The target was citrate lyase holo-[acyl-carrier protein] synthase from Proteiniclasticum.

Target sequence: MELLEAREERDAFERNLLKKTGKVLLTLRGNYPGENKNVPAVSYMVETLRKEVLKAFSVVEERTYESKEGLLYFFLLLEEGEEAKRKAVLLEETHPLGRLADLDVRDKERIYSRRDLGFPDRSCYLCGEKAVYCVRSKKHVMEEVILYFEKQVKEYQLLENGNPPQHR

Starting minibinder sequence: QDEEESDEERERRIERIMRRARELREAIERRRRRRGGEDDERERGREEFLEDAVRWALKELKNGRFDYKKARRILTLIEELWRELQ

Computed backbone of the complex, before any changes:
Amino acid sequence: MELLEAREERDAFERNLLKKTGKVLLTLRGNYPGENKNVPAVSYMVETLRKEVLKAFSVVEERTYESKEGLLYFFLLLEEGEEAKRKAVLLEETHPLGRLADLDVRDKERIYSRRDLGFPDRSCYLCGEKAVYCVRSKKHVMEEVILYFEKQVKEYQLLENGNPPQHR
Amino acid sequence: QDEEESDEERERRIERIMRRARELREAIERRRRRRGGEDDERERGREEFLEDAVRWALKELKNGRFDYKKARRILTLIEELWRELQ
């Protein structure tokens, strides 16, 4: 309930922002399960990928947005939506932390999809099934996803500090 | 089915995609070196992003986390973005 309300409030905020600016909006958030998304691992991952967004996109304005959904960044872009979506998918697929993130692209007319680019729908970063199947999993799967998320963030932190992680 | 192709044929396909990726990385790197830091900061950031993306894709392919189809999609995406940047 609280997460649903937070999502609805964010959607209304986004629609208003799109209406006012007429620009493409990129949202960056953690793909983290559980009721409390305000955890250090999410914040670290989001701040890390923010730097990548600033390199890859022509950002005219960025804003933080905090709620029960955790730390989120909004970026207003000069790119057209299709190009923005290409860059978002590339970042999600290739950056070491990219699979842990949700990089959504929308403008006032539409939300851009992976299928438009010939990519399959997002899969669970733990098991490879469609994400909807993993969301329907019970507490046990959720705990595994949390541990995986935090492990990936920790391994990346060690890499940044000069301790390279072992990749699979 | 998923074993209709010999192991040797699969290895050759992977090798071709890796060569394609390395050539793309080298092209991006050459353009970055010519710039020497005198250009638009946004353009430099985009070139760095694409070079990093190729490097990450090569790592994932080498480690077996990207299959051939995914690697091809990723490289096509990078090439499209690279072409638009030029």
């Amino acid at each position: 309930m609280e997460l649903l309300e937070a999502r609805e409030e964010r959607d209304a905020f986004e629609r208003n922002l799109l209406k006012k600016t007429g620009k493409v909006l990129l949202t960056l958030r953690g793909n983290y399960p559980g009721e409390n998304k305000n955890v250090p691992a999410v914040s670290y991952m989001v701040e890390t990928l923010r730097k990548e967004v600033l390199k890859a996109f022509s950002v005219v304005e960025e804003r933080t947005y905090e709620s029960k959904e955790g730390l989120l960044y909004f970026f207003l872009l000069l790119e057209e939506g299709e190009e923005a979506k290409r860059k978002a998918v590339l970042l999600e697929e290739t950056h070491p932390l990219g699979r842990l993130a949700d990089l959504d692209v929308r403008d006032k007319e539409r939300i851009y999809s992976r299928r438009d680019l010939g990519f399959p729908d997002r899969s669970c970063y733990l098991c490879g099934e469609k994400a909807v199947y993993c969301v329907r999993s019970k507490k046990h799967v959720m705990e595994e996803v949390i541990l995986y998320f935090e492990k990936q963030v920790k391994e990346y932190q060690l890499l940044e500090n000069g301790n390279p992680p072992q990749h699979r | 089915q998923d074993e209709e192709e010999s192991d040797e044929e699969r290895e050759r396909r992977i090798e071709r995609i890796m060569r394609r990726a390395r050539e793309l990385r080298e092209a991006i790197e050459r353009r970055r070196r010519r710039r020497g830091g005198e250009d638009d900061e946004r353009e430099r950031g985009r070139e760095e992003f694409l070079e990093d993306a190729v490097r990450w894709a090569l790592k994932e392919l080498k480690n077996g986390r990207f299959d051939y189809k995914k690697a091809r999609r990723i490289l096509t995406l990078i090439e499209e973005l690279w072409r638009e940047l030029q």

All structures and binding effects described here come from computation rather than measurement.

The first candidate changed the binder's F to K at position 49, K to Y at 59, E to R at 80 and E to K at 84. Predicted binding came out far weaker than for the starting design, and these substitutions were dropped. No reliable bound pose emerged. F49, in the binder's second helix, had rested against the target's A56, L90 and L91, a nonpolar patch probably unsuited to lysine. E80 and E84, in the third helix, had formed salt bridges with the target's R86, which positive side chains could not replace.

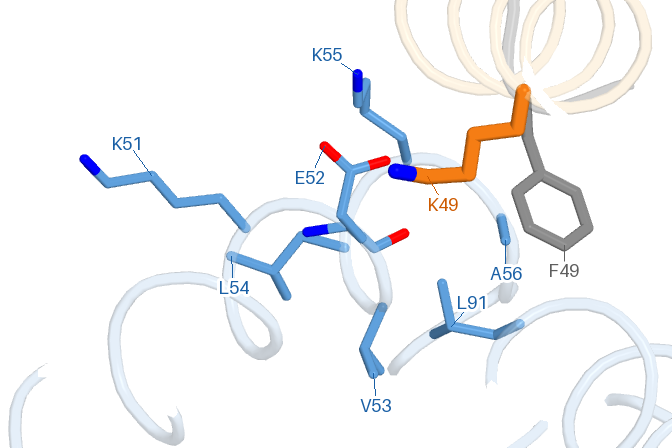
F to K at position 49, overlaid on the earlier pose, with the old side chain gray, the new one orange and target residues, including K55, A56 and L91, blue. Here and below, any dashes link polar atoms that lie close in one sampled model; the description keeps to bonds found in a majority of the models.

Substituting R to K at position 46 probably left the binder holding the target more tightly, and this candidate became the parent sequence, the basis for further substitutions. Like arginine, lysine hydrogen-bonded backbone to backbone with the target's K55, packed against its A56, hydrogen-bonded to its S58 and lay near its positive K87. The binder's I74 newly reached the target's L90, but the contacts offered no clear explanation for the gain.

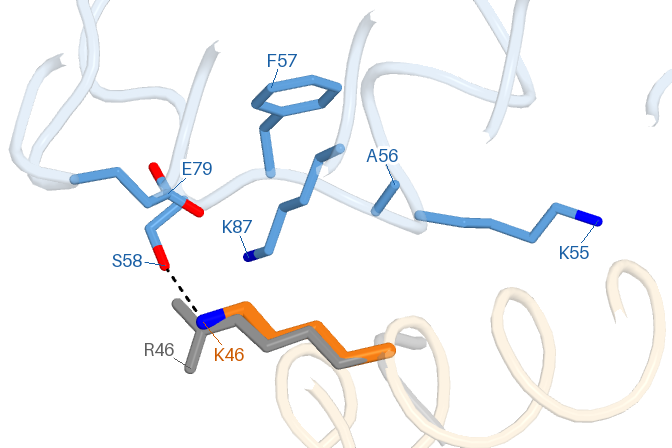
R to K at position 46, with the target's K55, A56, S58 and K87.

Combining K to Y at position 59, I to Y at 74, L to A at 81 and E to Q at 84 yielded a binder predicted to grip far less firmly than the parent sequence, which was retained. Y74 kept isoleucine's contacts with the target's E93 and T94 but lost L90 and F119. A81 no longer packed against the target's R86 and K87, Q84 gave up the salt bridge to R86, and Y59 only grazed the target. Thinner packing along the binder's third helix was a plausible cause.

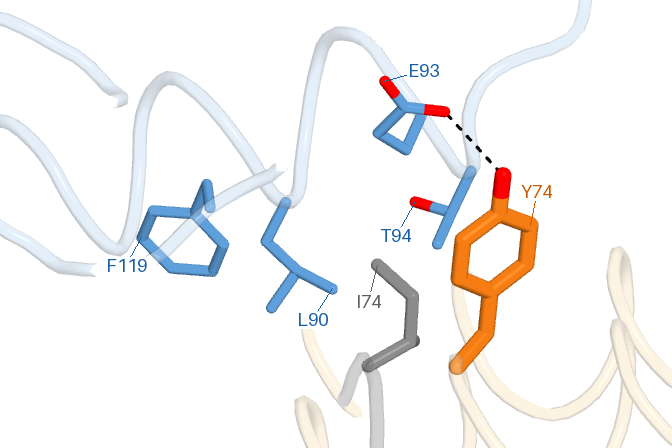
I to Y at position 74, with the target's L90, E93, T94 and F119.

Once D to N at position 52 was introduced, the modelled binder bound about as before, and the parent sequence stood. Aspartate had paired with the target's K55 while lying near its negative E52, whereas asparagine only brushed K55. Losing an attraction and a repulsion together may have balanced out.

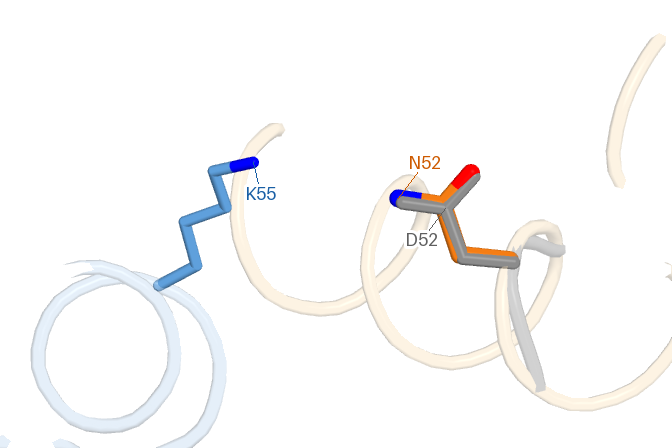
D to N at position 52, with the target's K55.

With E to D at position 48, L to I at 77, E to P at 80 and E to D at 84, computed binding came out weaker, so the set was discarded. The shorter D48 and D84 lost salt bridges to the target's K55 and R86, respectively. P80 also lost its link to R86, and proline may have strained the helix. I77 preserved leucine's packing against the target's R86, L90 and F119.

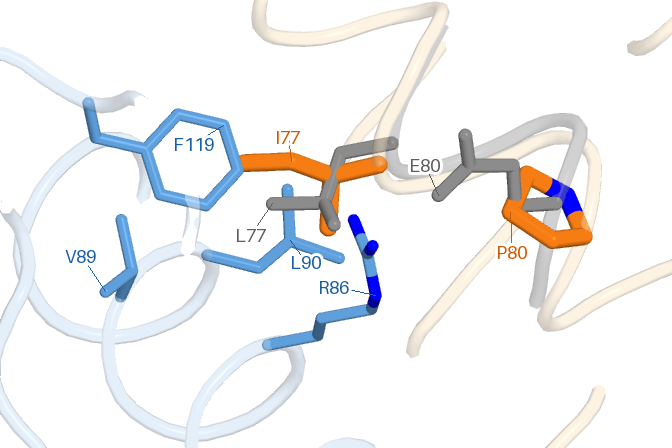
L to I at position 77 and E to P at 80, with the target's R86, V89, L90 and F119.

Substituting R to L at position 25, E to R at 29, D to N at 52 and W to Y at 56 probably left the binder attached more tightly, and all four entered the parent sequence. Y56 retained tryptophan's packing against the target's T94 and P96 and added H95. The binder's R73 and L77 also gained the target's P120 and V89, respectively. Positions 25 and 29, in the first helix, made no lasting target contact, and N52 alone had been neutral. Tyrosine may have helped, but its contribution was not isolated.

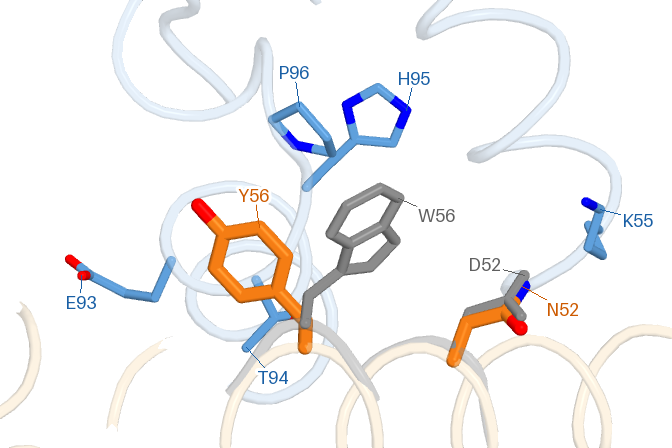
W to Y at position 56 and D to N at 52, with the target's K55, T94, H95 and P96.

E to D at position 84 yielded a binder expected to grip about as firmly as the parent sequence, and it was not kept. By now E84 had no salt bridge to lose, and either acid simply sat near the target's like-charged E83.

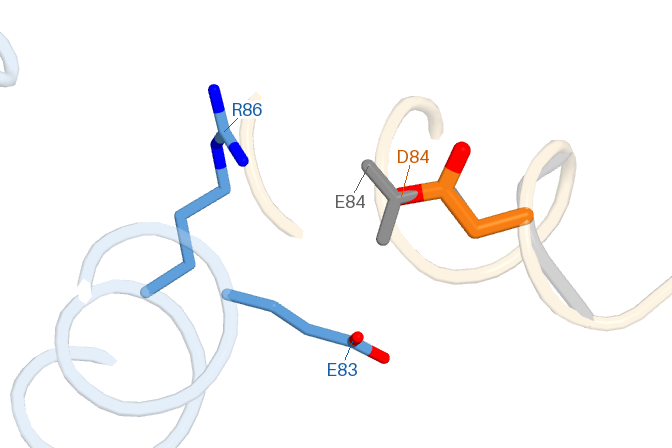
E to D at position 84, with the target's E83 and R86.

Once L to Y at position 77 was in place, the binder was predicted to bind more loosely, so leucine stayed. Tyrosine kept the target's R86, L90 and F119 and added a hydrogen bond to its L117 backbone, but lost V89. The binder's F49 and A53 also lost the target's K87 and L90, respectively, although other contacts formed. The site seemed to suit leucine's size and shape, and the new hydrogen bond evidently did not compensate.

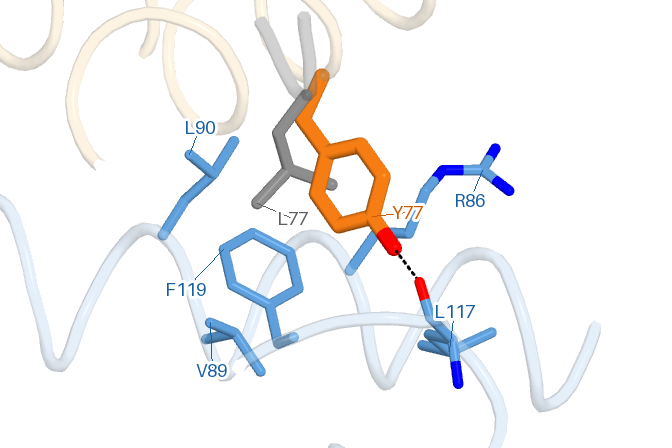
L to Y at position 77, with the target's R86, V89, L90, L117 and F119.

With Y to W at position 56, K to T at 70, I to L at 74 and L to I at 81, predicted binding came out about equal to that of the parent sequence, which remained unchanged. W56 now touched the same target residues as tyrosine, suggesting that either ring could serve. T70 exchanged a salt bridge with the target's E93 for packing against its F119. L74 kept only the target's T94, while I81 added its L90, so gains may have offset losses.

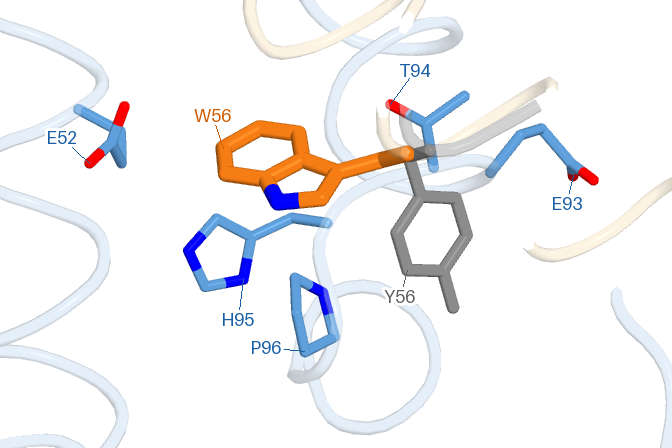
Y to W at position 56, with the target's T94, H95 and P96.

Substituting R to H at position 42, F to N at 49, Y to M at 56 and L to F at 81 probably left the binder holding far less tightly, and none was retained. No dependable pose was found. R42 had scarcely met the target, but both aromatic contacts of the second helix were replaced at once. Small, polar asparagine seemed a poor cover for the target's L90 and L91.

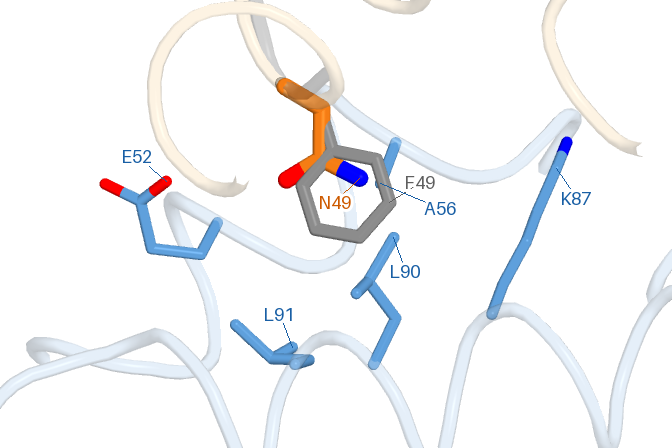
F to N at position 49, overlaid on the earlier pose, with the target's A56, K87, L90 and L91.

Together, E to Q at position 48, F to Y at 49, I to L at 74 and E to Q at 80 yielded a binder computed to grip less firmly, and the parent sequence was kept. Q48 lost both packing and the salt bridge with the target's K55. Y49 stayed on the target's A56, L90 and L91 and hydrogen-bonded to the backbone of its K87 and L91, while L74 and Q80 preserved their predecessors' contacts. The lost charge pair or the cost of burying a hydroxyl could have contributed.

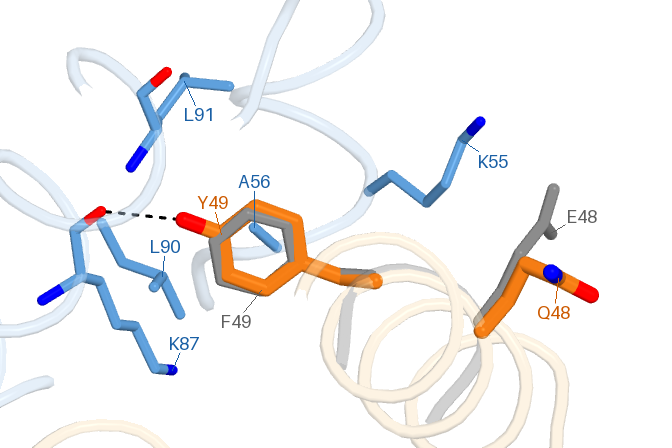
F to Y at position 49 and E to Q at 48, with the target's K55, A56, K87, L90 and L91.

Once E to L at position 48, R to F at 73, I to A at 74 and E to K at 84 were made, the modelled binder bound much as before, and the set was not carried forward. L48 lost the salt bridge to the target's K55, which was therefore apparently dispensable. A74 gave up most of isoleucine's packing, but F73 added the target's V89 and E93 to arginine's contacts with F119 and P120, perhaps making up the difference. K84 only skimmed the target's E83.

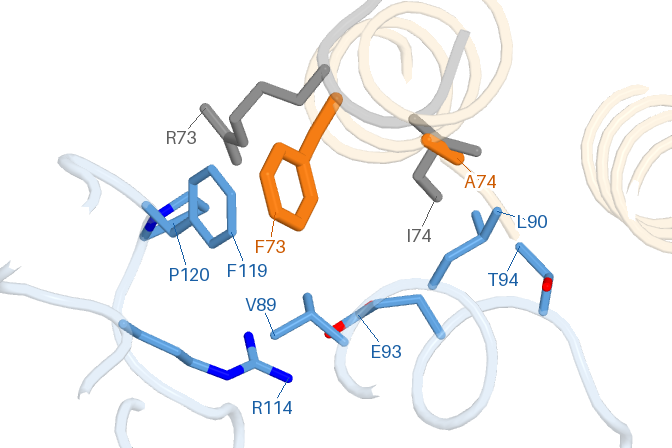
R to F at position 73 and I to A at 74, with the target's V89, E93, F119 and P120.

With F to M at position 49, I to L at 74, L to F at 77 and L to I at 81, predicted binding came out far weaker, and the candidate was set aside. On the target, M49 lost L91, L74 traded E93 for L90, F77 traded L90 for L117, and I81 lost R86. The binder's K46 also lost its backbone hydrogen bond, and its Y56 lost the target's H95 and P96. All four replacements were hydrophobic, suggesting that shape mattered as well as nonpolar character.

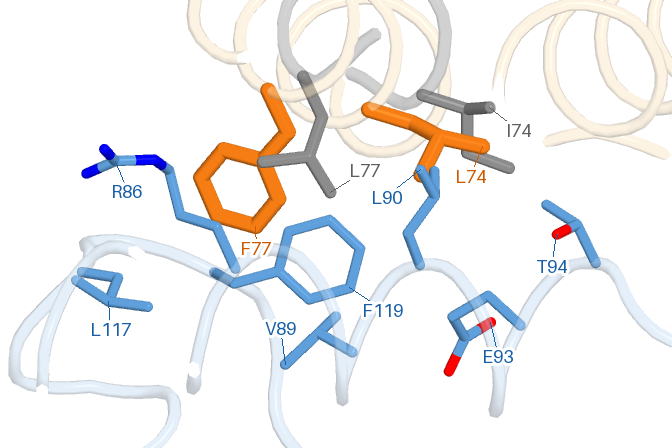
L to F at position 77 and I to L at 74, with the target's V89, L90, L117 and F119.

Substituting G to W at position 45, F to I at 49, A to Q at 53 and L to A at 77 probably left the binder far more loosely bound, so the parent sequence stood. No credible pose was obtained. The side chains at 49 and 77, both previously on the target's L90, had shrunk. Meanwhile, the larger W45 and Q53 may have crowded the target near K55 and near L90 and T94, respectively.

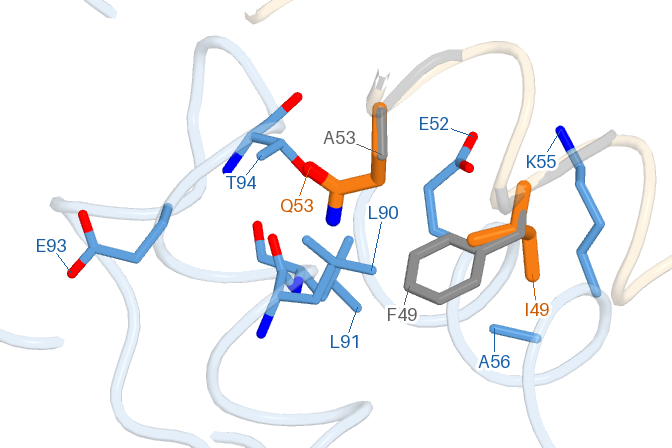
F to I at position 49 and A to Q at 53, overlaid on the earlier pose, with the target's A56, L90, L91 and T94.

Combining E to I at position 48, L to M at 50, F to I at 66 and L to A at 77 yielded a binder predicted to grip far less firmly, and it was not adopted. I48 lost the target's K55, and positions 50 and 66 lost their faint contacts. A77 still met the target's R86, L90 and F119 but no longer reached V89, while the binder's K46, A53 and Y56 each shed a contact. Alanine probably underfilled the site, although it was never tested alone.

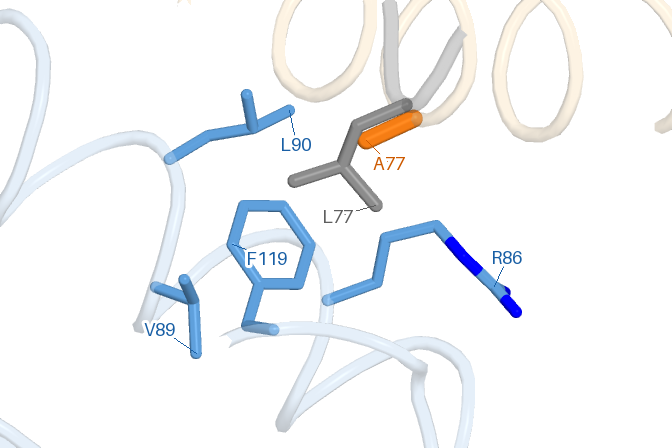
L to A at position 77, with the target's R86, V89, L90 and F119.

The best design overall was the sixth candidate, with a confidently modelled interface and tighter predicted binding than the start. It carried R to L at position 25, E to R at 29, R to K at 46, D to N at 52 and W to Y at 56.

Final sequence: QDEEESDEERERRIERIMRRARELLEAIRRRRRRRGGEDDERERGKEEFLENAVRYALKELKNGRFDYKKARRILTLIEELWRELQ

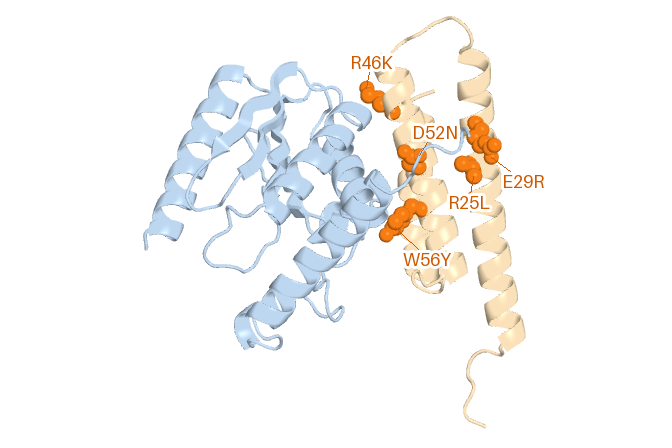
The whole final complex, with the target pale blue, the binder pale orange and side chains differing from the start as orange spheres.

The predictions favored a binder whose second and third helices closely covered the target's surface around L90. They favored phenylalanine at binder position 49, against the target's A56, K87, L90 and L91, and leucine at 77, against its R86, V89, L90 and F119. Every candidate altering either position fared worse, though only tyrosine at 77 was tested alone. Lysine was preferred to arginine at binder position 46, and either tyrosine or tryptophan suited 56, beside the target's T94 to P96. Binder positions 74 and 81 accepted branched aliphatic residues, and alanine at 74 was tolerated in a candidate with phenylalanine at 73. Charges at 48, 52, 70 and 84 seemed more negotiable. The changes to avoid, on these predictions, were polar or reshaped side chains at 49 and 77 and, less certainly, bulk at 53 or proline at 80.